Mutations in a minibinder against a Deinococcus glutamate ligase domain-containing protein

The target is a glutamate ligase domain-containing protein from an unclassified Deinococcus.

Target sequence: MSAHSMTCCGCTAHPARLERFQVDGRTILIDGAHNPHATRALADALQGTGVHTLLFGNLARKDTGATLDPLLPLTPLRVFTAPGDLATPPRELAATHAGEAVPDMTAALDRALALTPPGGTLLVTGSLYLAGHVRAQLLALTP

Starting binder sequence: SALEEVVEEILEHLEKNFPGDLGLIFDAEGDVDEDALESLYDHMDQEELAERGISEEDFFAAAREAIRLYEERRAA

The two are predicted to dock like this:
């Protein structure tokens, strides 16, 4: 198993940076969007591209509902996780929206990958810290 | 000084939460993303910082210095 990353400082894109990884035939898109403006821009960029699974987590201090709302039309297959102790509880998100609550970020990535078929795209977003954790987890797989 | 201590604390925080590189912290222009700085501040005990005399503006300045130091250490 291997993961490949391309980080492009200075590349022009939407306000949030999309980083792409390949894991076992799946595409993983990582973006640190964590407010409603950023997630709306992200959703606009990804609409119609075939996002299969969403891995999302957000801080309780943020307006999590407004931050999540633009992402909901991308896919009904969602894993909610906790990017640290100050996160919006994933069970609250799963009580309001279709999805699974998996508070541990490492386990959440594993679950989201299991839900994503080969050739499918997994979007990881909602928190800078979730993006950072998942990125580190994927980089540890790179030989 | 209190500010120098906060710089070091932020640097350790960055190394723990964003190991490898700070690509997620930078915008498309290669500048530090202001939304990323806000996120760092949101993860802090802001009342504790205020008790130490560290304003939000002071924190952002300290965070930018910590990011610079992170990049120096990674390049070495």
């Amino acid at each position: 198993m291997s993961a490949h990353s391309m980080t492009c400082c200075g590349c022009t894109a939407h306000p949030a940076r999309l980083e792409r990884f390949q894991v076992d035939g799946r595409t993983i898109l990582i973006d640190g969007a964590h407010n409603p403006h950023a997630t709306r821009a992200l959703a606009d960029a990804l609409q119609g591209t075939g996002v299969h699974t969403l891995l999302f987590g957000n801080l309780a201090r943020k307006d999590t509902g407004a931050t999540l709302d633009p992402l909901l039309p991308l896919t009904p297959l969602r894993v909610f996780t906790a990017p640290g102790d100050l996160a919006t509880p994933p069970r609250e998100l799963a009580a309001t929206h279709a999805g699974e609550a998996v508070p541990d970020m490492t386990a959440a990535l594993d679950r989201a990958l299991a839900l994503t078929p080969p050739g499918g795209t997994l979007l990881v977003t909602g928190s800078l810290y979730l993006a950072g954790h998942v990125r580190a987890q994927l980089l540890a797989l790179t030989p | 000084s209190a500010l120098e201590e906060v710089v070091e604390e932020i640097l350790e925080h960055l190394e723990k939460n964003f190991p490898g590189d700070l690509g997620l912290i930078f915008d498309a222009e290669g500048d530090v993303d202001e939304d990323a700085l806000e996120s760092l501040y949101d993860h802090m005990d802001q009342e504790e910082l205020a008790e130490r005399g560290i304003s939000e503006e002071d924190f952002f300045a300290a965070a930018r210095e910590a990011i610079r130091l992170y990049e120096e250490r990674r390049a070495a």

All structures and binding outcomes described here were predicted by computation, and none was measured.

Variant 1. S39W and H43A were introduced into the second helix of the starting binder, and predicted affinity fell sharply. S39 had rested against target H34 and L128, and H43 against target L59 and Y129. The variant could not be placed reliably on the target. Tryptophan may have been too bulky for the space serine occupied, although the two mutations were not separated. The starting design was retained.

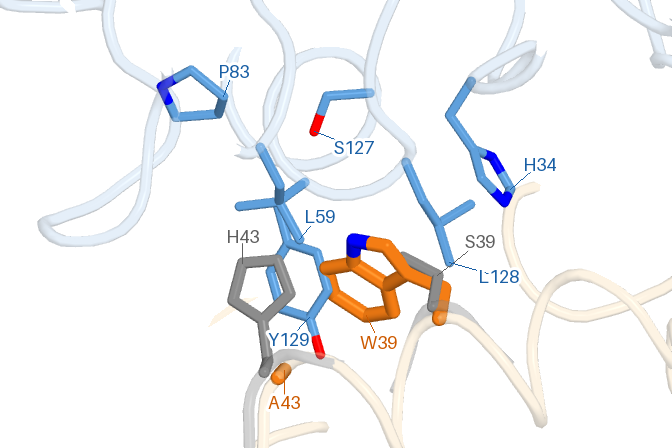
S39W and H43A, overlaid on the earlier pose near target H34, L59, L128 and Y129, with old side chains in gray, new ones in orange and target residues in blue. The close-ups each come from a single predicted structure, whose polar contacts are dashed; some don't hold up in repeat predictions, and the text doesn't count them.

Variant 2. L40N, also in the second helix, had a strongly negative predicted effect and was discarded. L40 had lain against target Y129, whereas the asparagine variant yielded no dependable binding geometry. A polar amide is probably a poor substitute for leucine, either beside the aromatic ring or in supporting the binder's own fold.

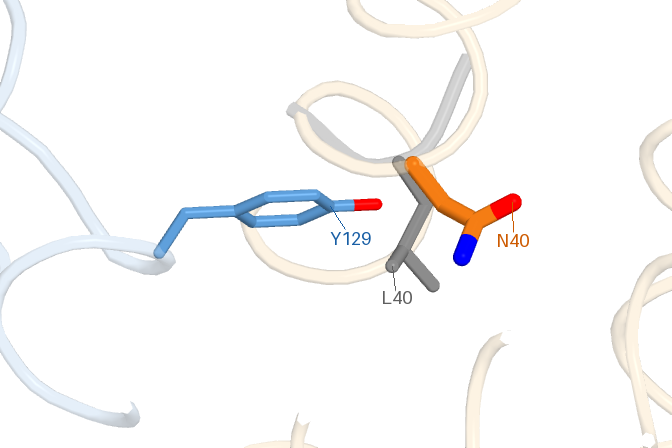
L40N beside target Y129.

Variant 3. With L24V and F26M, in the loop between the first two helices, the modelled interface improved. L24 had contacted target A131 and R135, while the shorter valine lay against target A16 and L128 and formed a backbone hydrogen bond to R17. F26 had only grazed target R17, whereas M26 made a backbone hydrogen bond to H14. Binder F18, D35 and S39 each lost a contact, but the loop's new backbone anchors may have outweighed this. The double mutant became the best design so far.

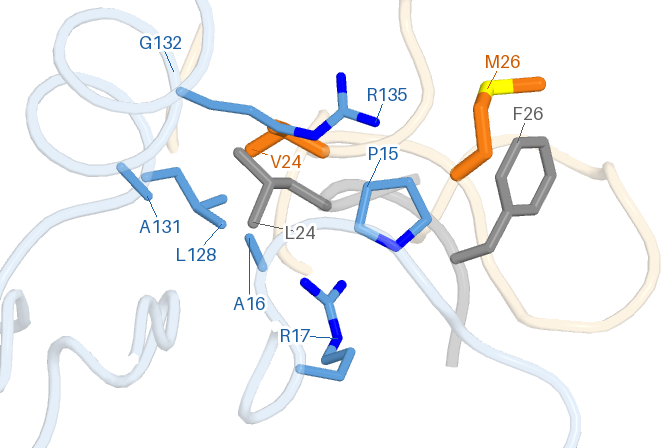
L24V and F26M with target P15, A16, R17, L128, A131 and R135.

Variant 4. D42E, in the second helix, left predicted affinity essentially unchanged. Aspartate had formed salt bridges with target R61 and K62, and had also engaged R61 through packing and a backbone hydrogen bond. Glutamate kept only the K62 salt bridge, and binder L40 lost contact with target Y129. Preserving the negative charge may have been sufficient. The mutation was not adopted.

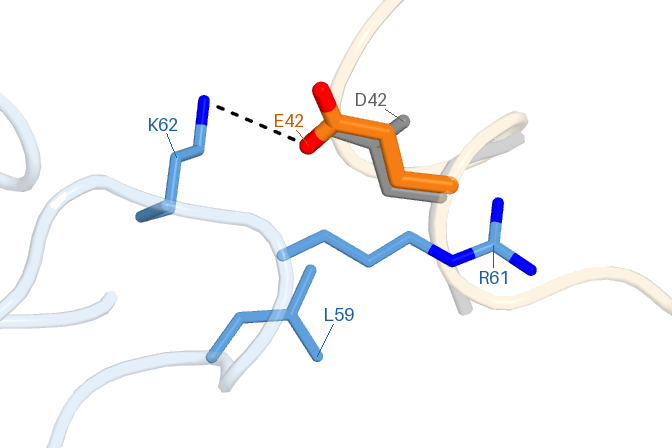
D42E with target L59, R61 and K62.

Variant 5. The variant carrying V24M in the loop and H43G in the second helix was expected to be a weaker binder. Methionine spread across target P15, A16, A131, G132 and R135, but lacked valine's L128 contact and backbone bond to R17. H43 had met target L59 and Y129 and hydrogen-bonded to the P83 backbone, whereas glycine scarcely reached the target. Either the lost loop anchor or glycine's tendency to loosen helices could have been responsible. Neither mutation was kept.

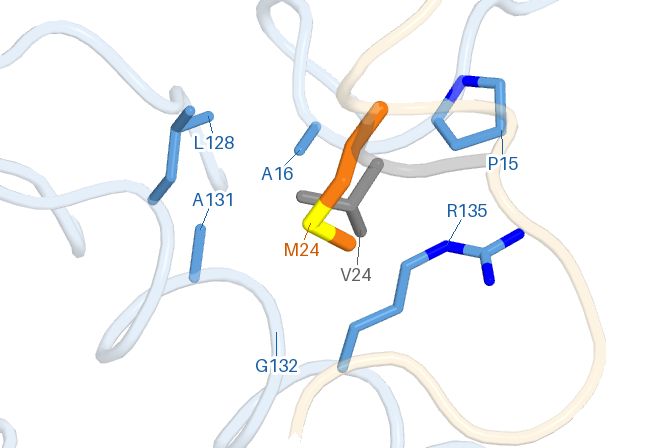
V24M with target P15, A16, L128, A131, G132 and R135.

Variant 6. The loop mutations P19K and D27A were expected to reduce affinity. P19 had sat against target A136 and D27 had brushed H14, but neither replacement held a stable contact. Binder F18 also lost target G132, and V24 lost its bond to R17. Removing the rigid proline may have unsettled the loop, although its effect was not isolated. Both mutations were dropped.

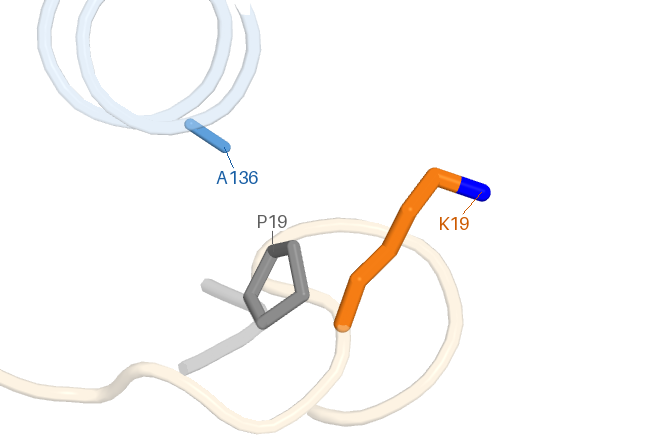
P19K near target A136.

Variant 7. Combining D27H (loop), L40K and D42P (second helix) and Q46Y (third helix) made the modelled interface deteriorate severely. D27 and Q46 had made only marginal contacts, but L40 had met target Y129, and D42 had paired with R61 and K62. No reliable complex emerged. Plausible causes included a charge at hydrophobic position 40 and a helix-breaking proline in place of an acid. The variant was set aside.

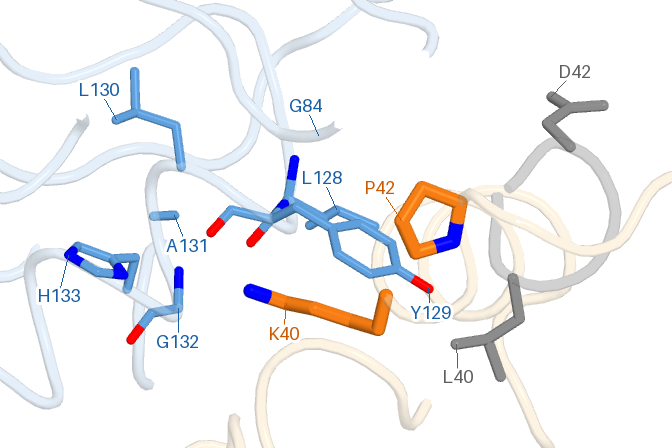
D42P and L40K, overlaid on the earlier pose near target G84, L128, Y129 and H133.

Variant 8. When G23F in the loop was paired with H43A in the second helix, predicted affinity rose. G23 had only skimmed target H14 and P15, while phenylalanine lay against R17, E19 and R135 and made a backbone bond to R17. Alanine retained the contact with target Y129 but gave up L59 and P83. Binder F18 and I25 gained contact with target L128, and V24 moved from A16 to A131, while the backbone bonds from V24 to R17 and from M26 to H14 disappeared. This comparison alone could not apportion the gain. The variant became the best design so far.

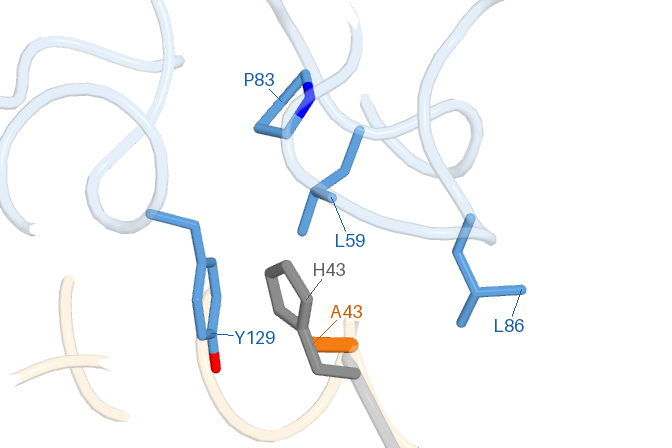
H43A with target L59, P83, L86 and Y129.

Variant 9. F23G, V24Y and M26F in the loop, together with D42E in the second helix, were expected to give a much weaker binder. Glycine surrendered the contacts of F23, and F26 lacked the backbone bond M26 had been making to target R17. Tyrosine reached target A16, I30, A131, G132 and R135 and hydrogen-bonded to E19, but left L128, as did binder I25 and S39. E42 preserved the aspartate's contacts. As with V24M, a larger residue at 24 may have pulled the loop away from target L128 despite touching more surface. The set was not carried forward.

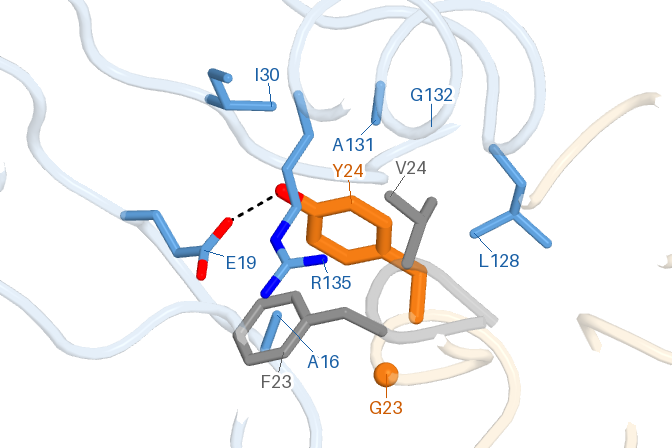
V24Y and F23G with target A16, E19, I30, L128, A131 and R135.

Variant 10. The predicted effect of P19W in the loop, with D35S, A36N and S39W in the second helix, was strongly negative. P19 had contacted target A136, D35 had made a backbone bond to H34, A36 had grazed L128, and S39 had fitted against H34 and L128. The variant's placement was uncertain, as with the earlier S39W variant. This again suggested limited room at 39, without excluding the other mutations. All four were discarded.

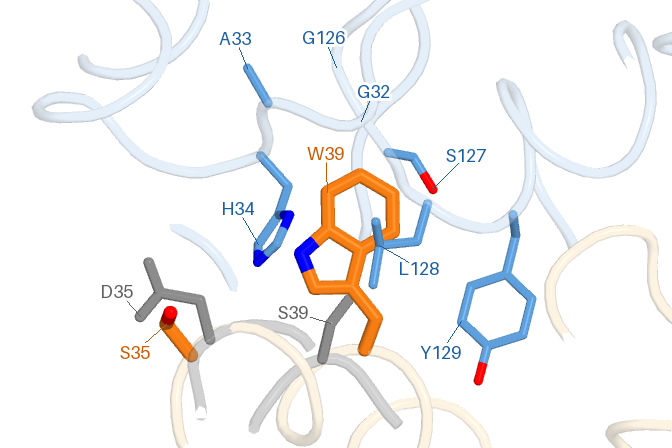
S39W and D35S, overlaid on the earlier pose near target H34, S127, L128 and Y129.

Variant 11. Predicted affinity fell with the loop mutation I25V, which was not retained. Isoleucine had reached target L128, whereas valine, one carbon smaller, made no persistent contact. Binder F23 gained target A16, but M26 lost its backbone bond to R17. The extra carbon probably helped seat the loop against the target.

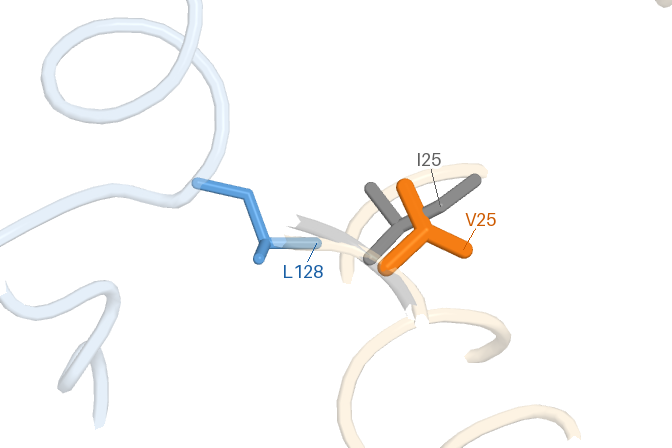
I25V near target L128.

Variant 12. The loop reversion F23G, made alone, was expected to enhance affinity. Glycine gave up the contacts with target R17, E19 and R135 and only skimmed H14 and P15. Binder V24 regained target A16 and its backbone bond to R17, and M26 regained its bond to H14, although V24 lost A131, I25 lost L128 and D35 lost its bond to H34. Glycine's flexibility may have let the loop recover its anchors. This became the best design so far. It differed from variant 3 only by H43A, which identified the alanine as the useful mutation in variant 8.

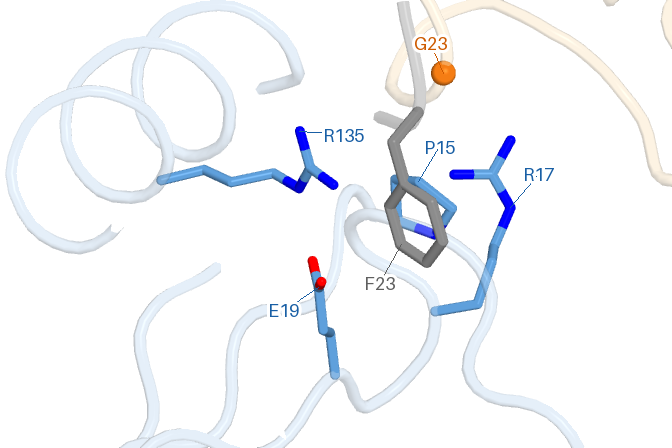
F23G with target P15, R17, E19 and R135.

Variant 13. With F18I in the loop and E38K in the second helix, the modelled interface deteriorated markedly. F18 had spanned target L128, Y129 and G132, but isoleucine reached only Y129. E38 had been loosely adjacent to target K62, and lysine made no lasting contact. Binder S39 lost its hydrogen bonds to target H34 and K62, and D42 lost its backbone bond to R61. Reduced hydrophobic coverage and repulsion between lysines could both have contributed. Neither mutation was adopted.

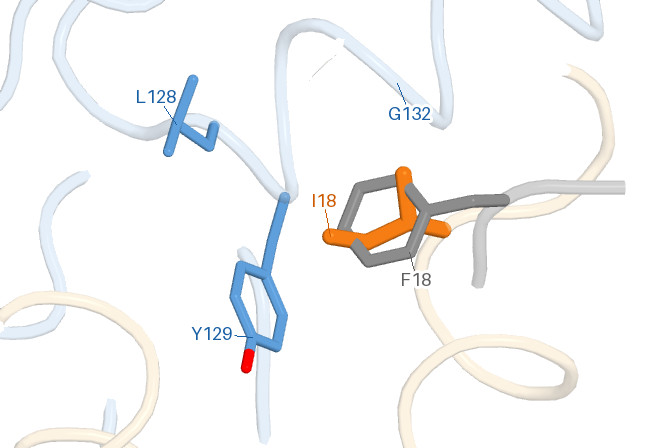
F18I with target L128, Y129 and G132.

Variant 14. E15L (first helix), D21E and D33E (loop) and E56K (fourth helix) together had a positive predicted effect. E21 and E33 maintained the aspartates' salt bridges to target R135 and R17, respectively. Binder positions 15 and 56 had no stable target contact before or after. The contacts therefore did not explain the gain, and no single mutation could be credited. All four entered the best design so far.

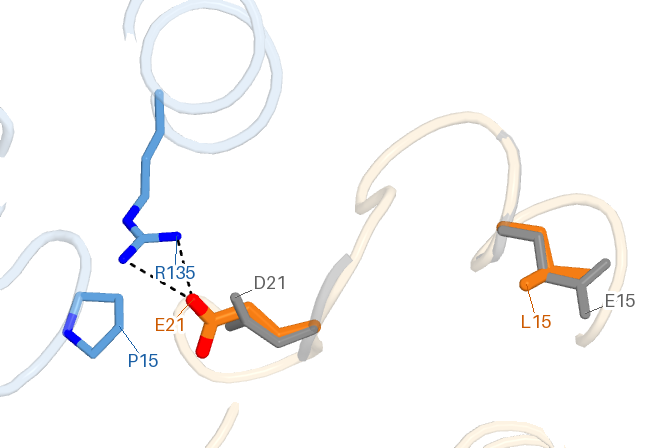
D21E and E15L with target P15 and R135.

Variant 15. N17Y (first helix), S39N and D42E (second helix) and M44K (the following loop) were expected to reduce affinity substantially. Y17 met target Y129 as asparagine had. N39 pressed against target H34 and L128 and kept the hydrogen bond to H34, but not that to K62. E42 retained the salt bridge to target K62, yet positions 42 and 44 both lost their backbone bonds to R61. Since D42E alone had been neutral in an earlier design, the other mutations probably contributed. The variant was rejected.

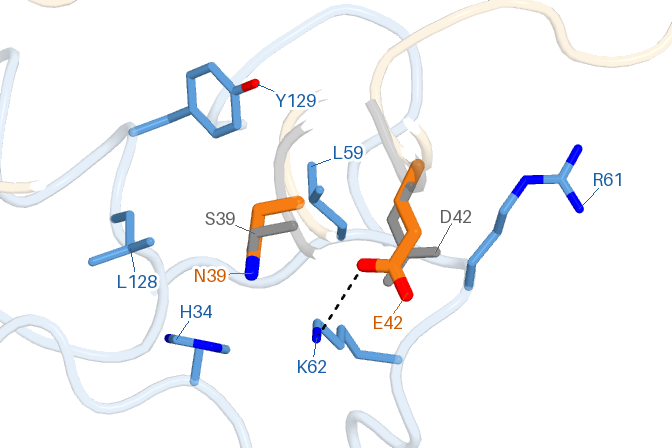
S39N and D42E with target H34, R61, K62 and L128.

Variant 16. Predicted affinity fell steeply with D42G in the second helix, and the mutation was discarded. Glycine only brushed target R61 and L86, losing the K62 salt bridge and the packing and backbone bond with R61. Binder S39 also lost its bond to target K62, and M44 and Q46 lost their contacts with R61. The acid apparently organized this whole polar region, though glycine may also have destabilized the helix.

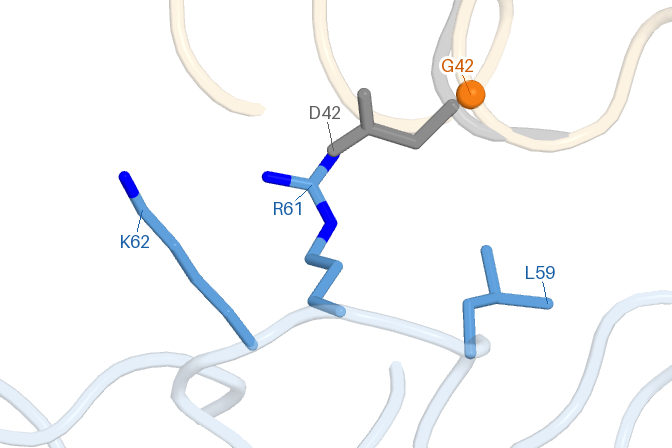
D42G with target L59, R61 and K62.

The best design overall was variant 14, carrying E15L, D21E, L24V, F26M, D33E, H43A and E56K. Its interface was modelled with confidence, and it was expected to be a much stronger binder than the starting design.

Final binder sequence: SALEEVVEEILEHLLKNFPGELGVIMDAEGDVEEDALESLYDAMDQEELAERGISKEDFFAAAREAIRLYEERRAA

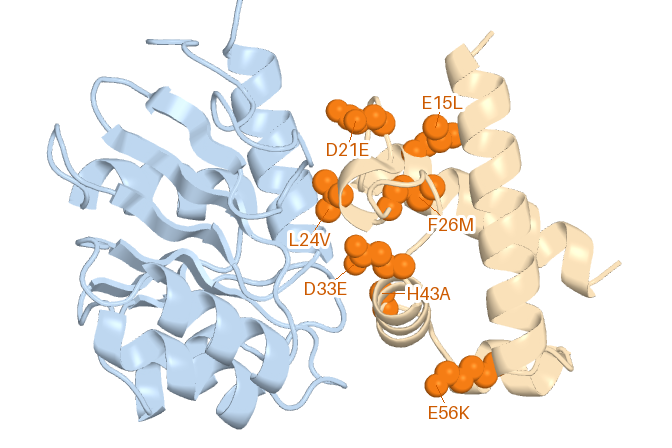
The final complex, with the target in pale blue, the binder in pale orange and side chains that differ from the start as orange spheres.

The predictions favored covering the target's L128, Y129 and G132 patch with aromatic F18, while binder H13, N17 and a small alanine at 43 surrounded Y129. In the binder's long loop, they favored P19 against target A136, flexible G23, compact V24 and isoleucine at 25, with the backbones of V24 and M26 bonded to target R17 and H14. The target's basic residues were matched by binder acids: position 21 with R135, 33 with R17 and, most clearly, 42 with K62, beside backbone bonds from 42 and 44 to R61. Small, polar S39 suited the space by target H34 and K62, and leucine remained preferred at 40, even without a final target contact.

The predictions argued against asparagine at 40, shortening I25, phenylalanine at 23 and glycine at 42. With less certainty, because these mutations came in combinations, they also disfavored larger residues at 24 or 39, replacing F18 or P19, and placing lysines near target R61 and K62.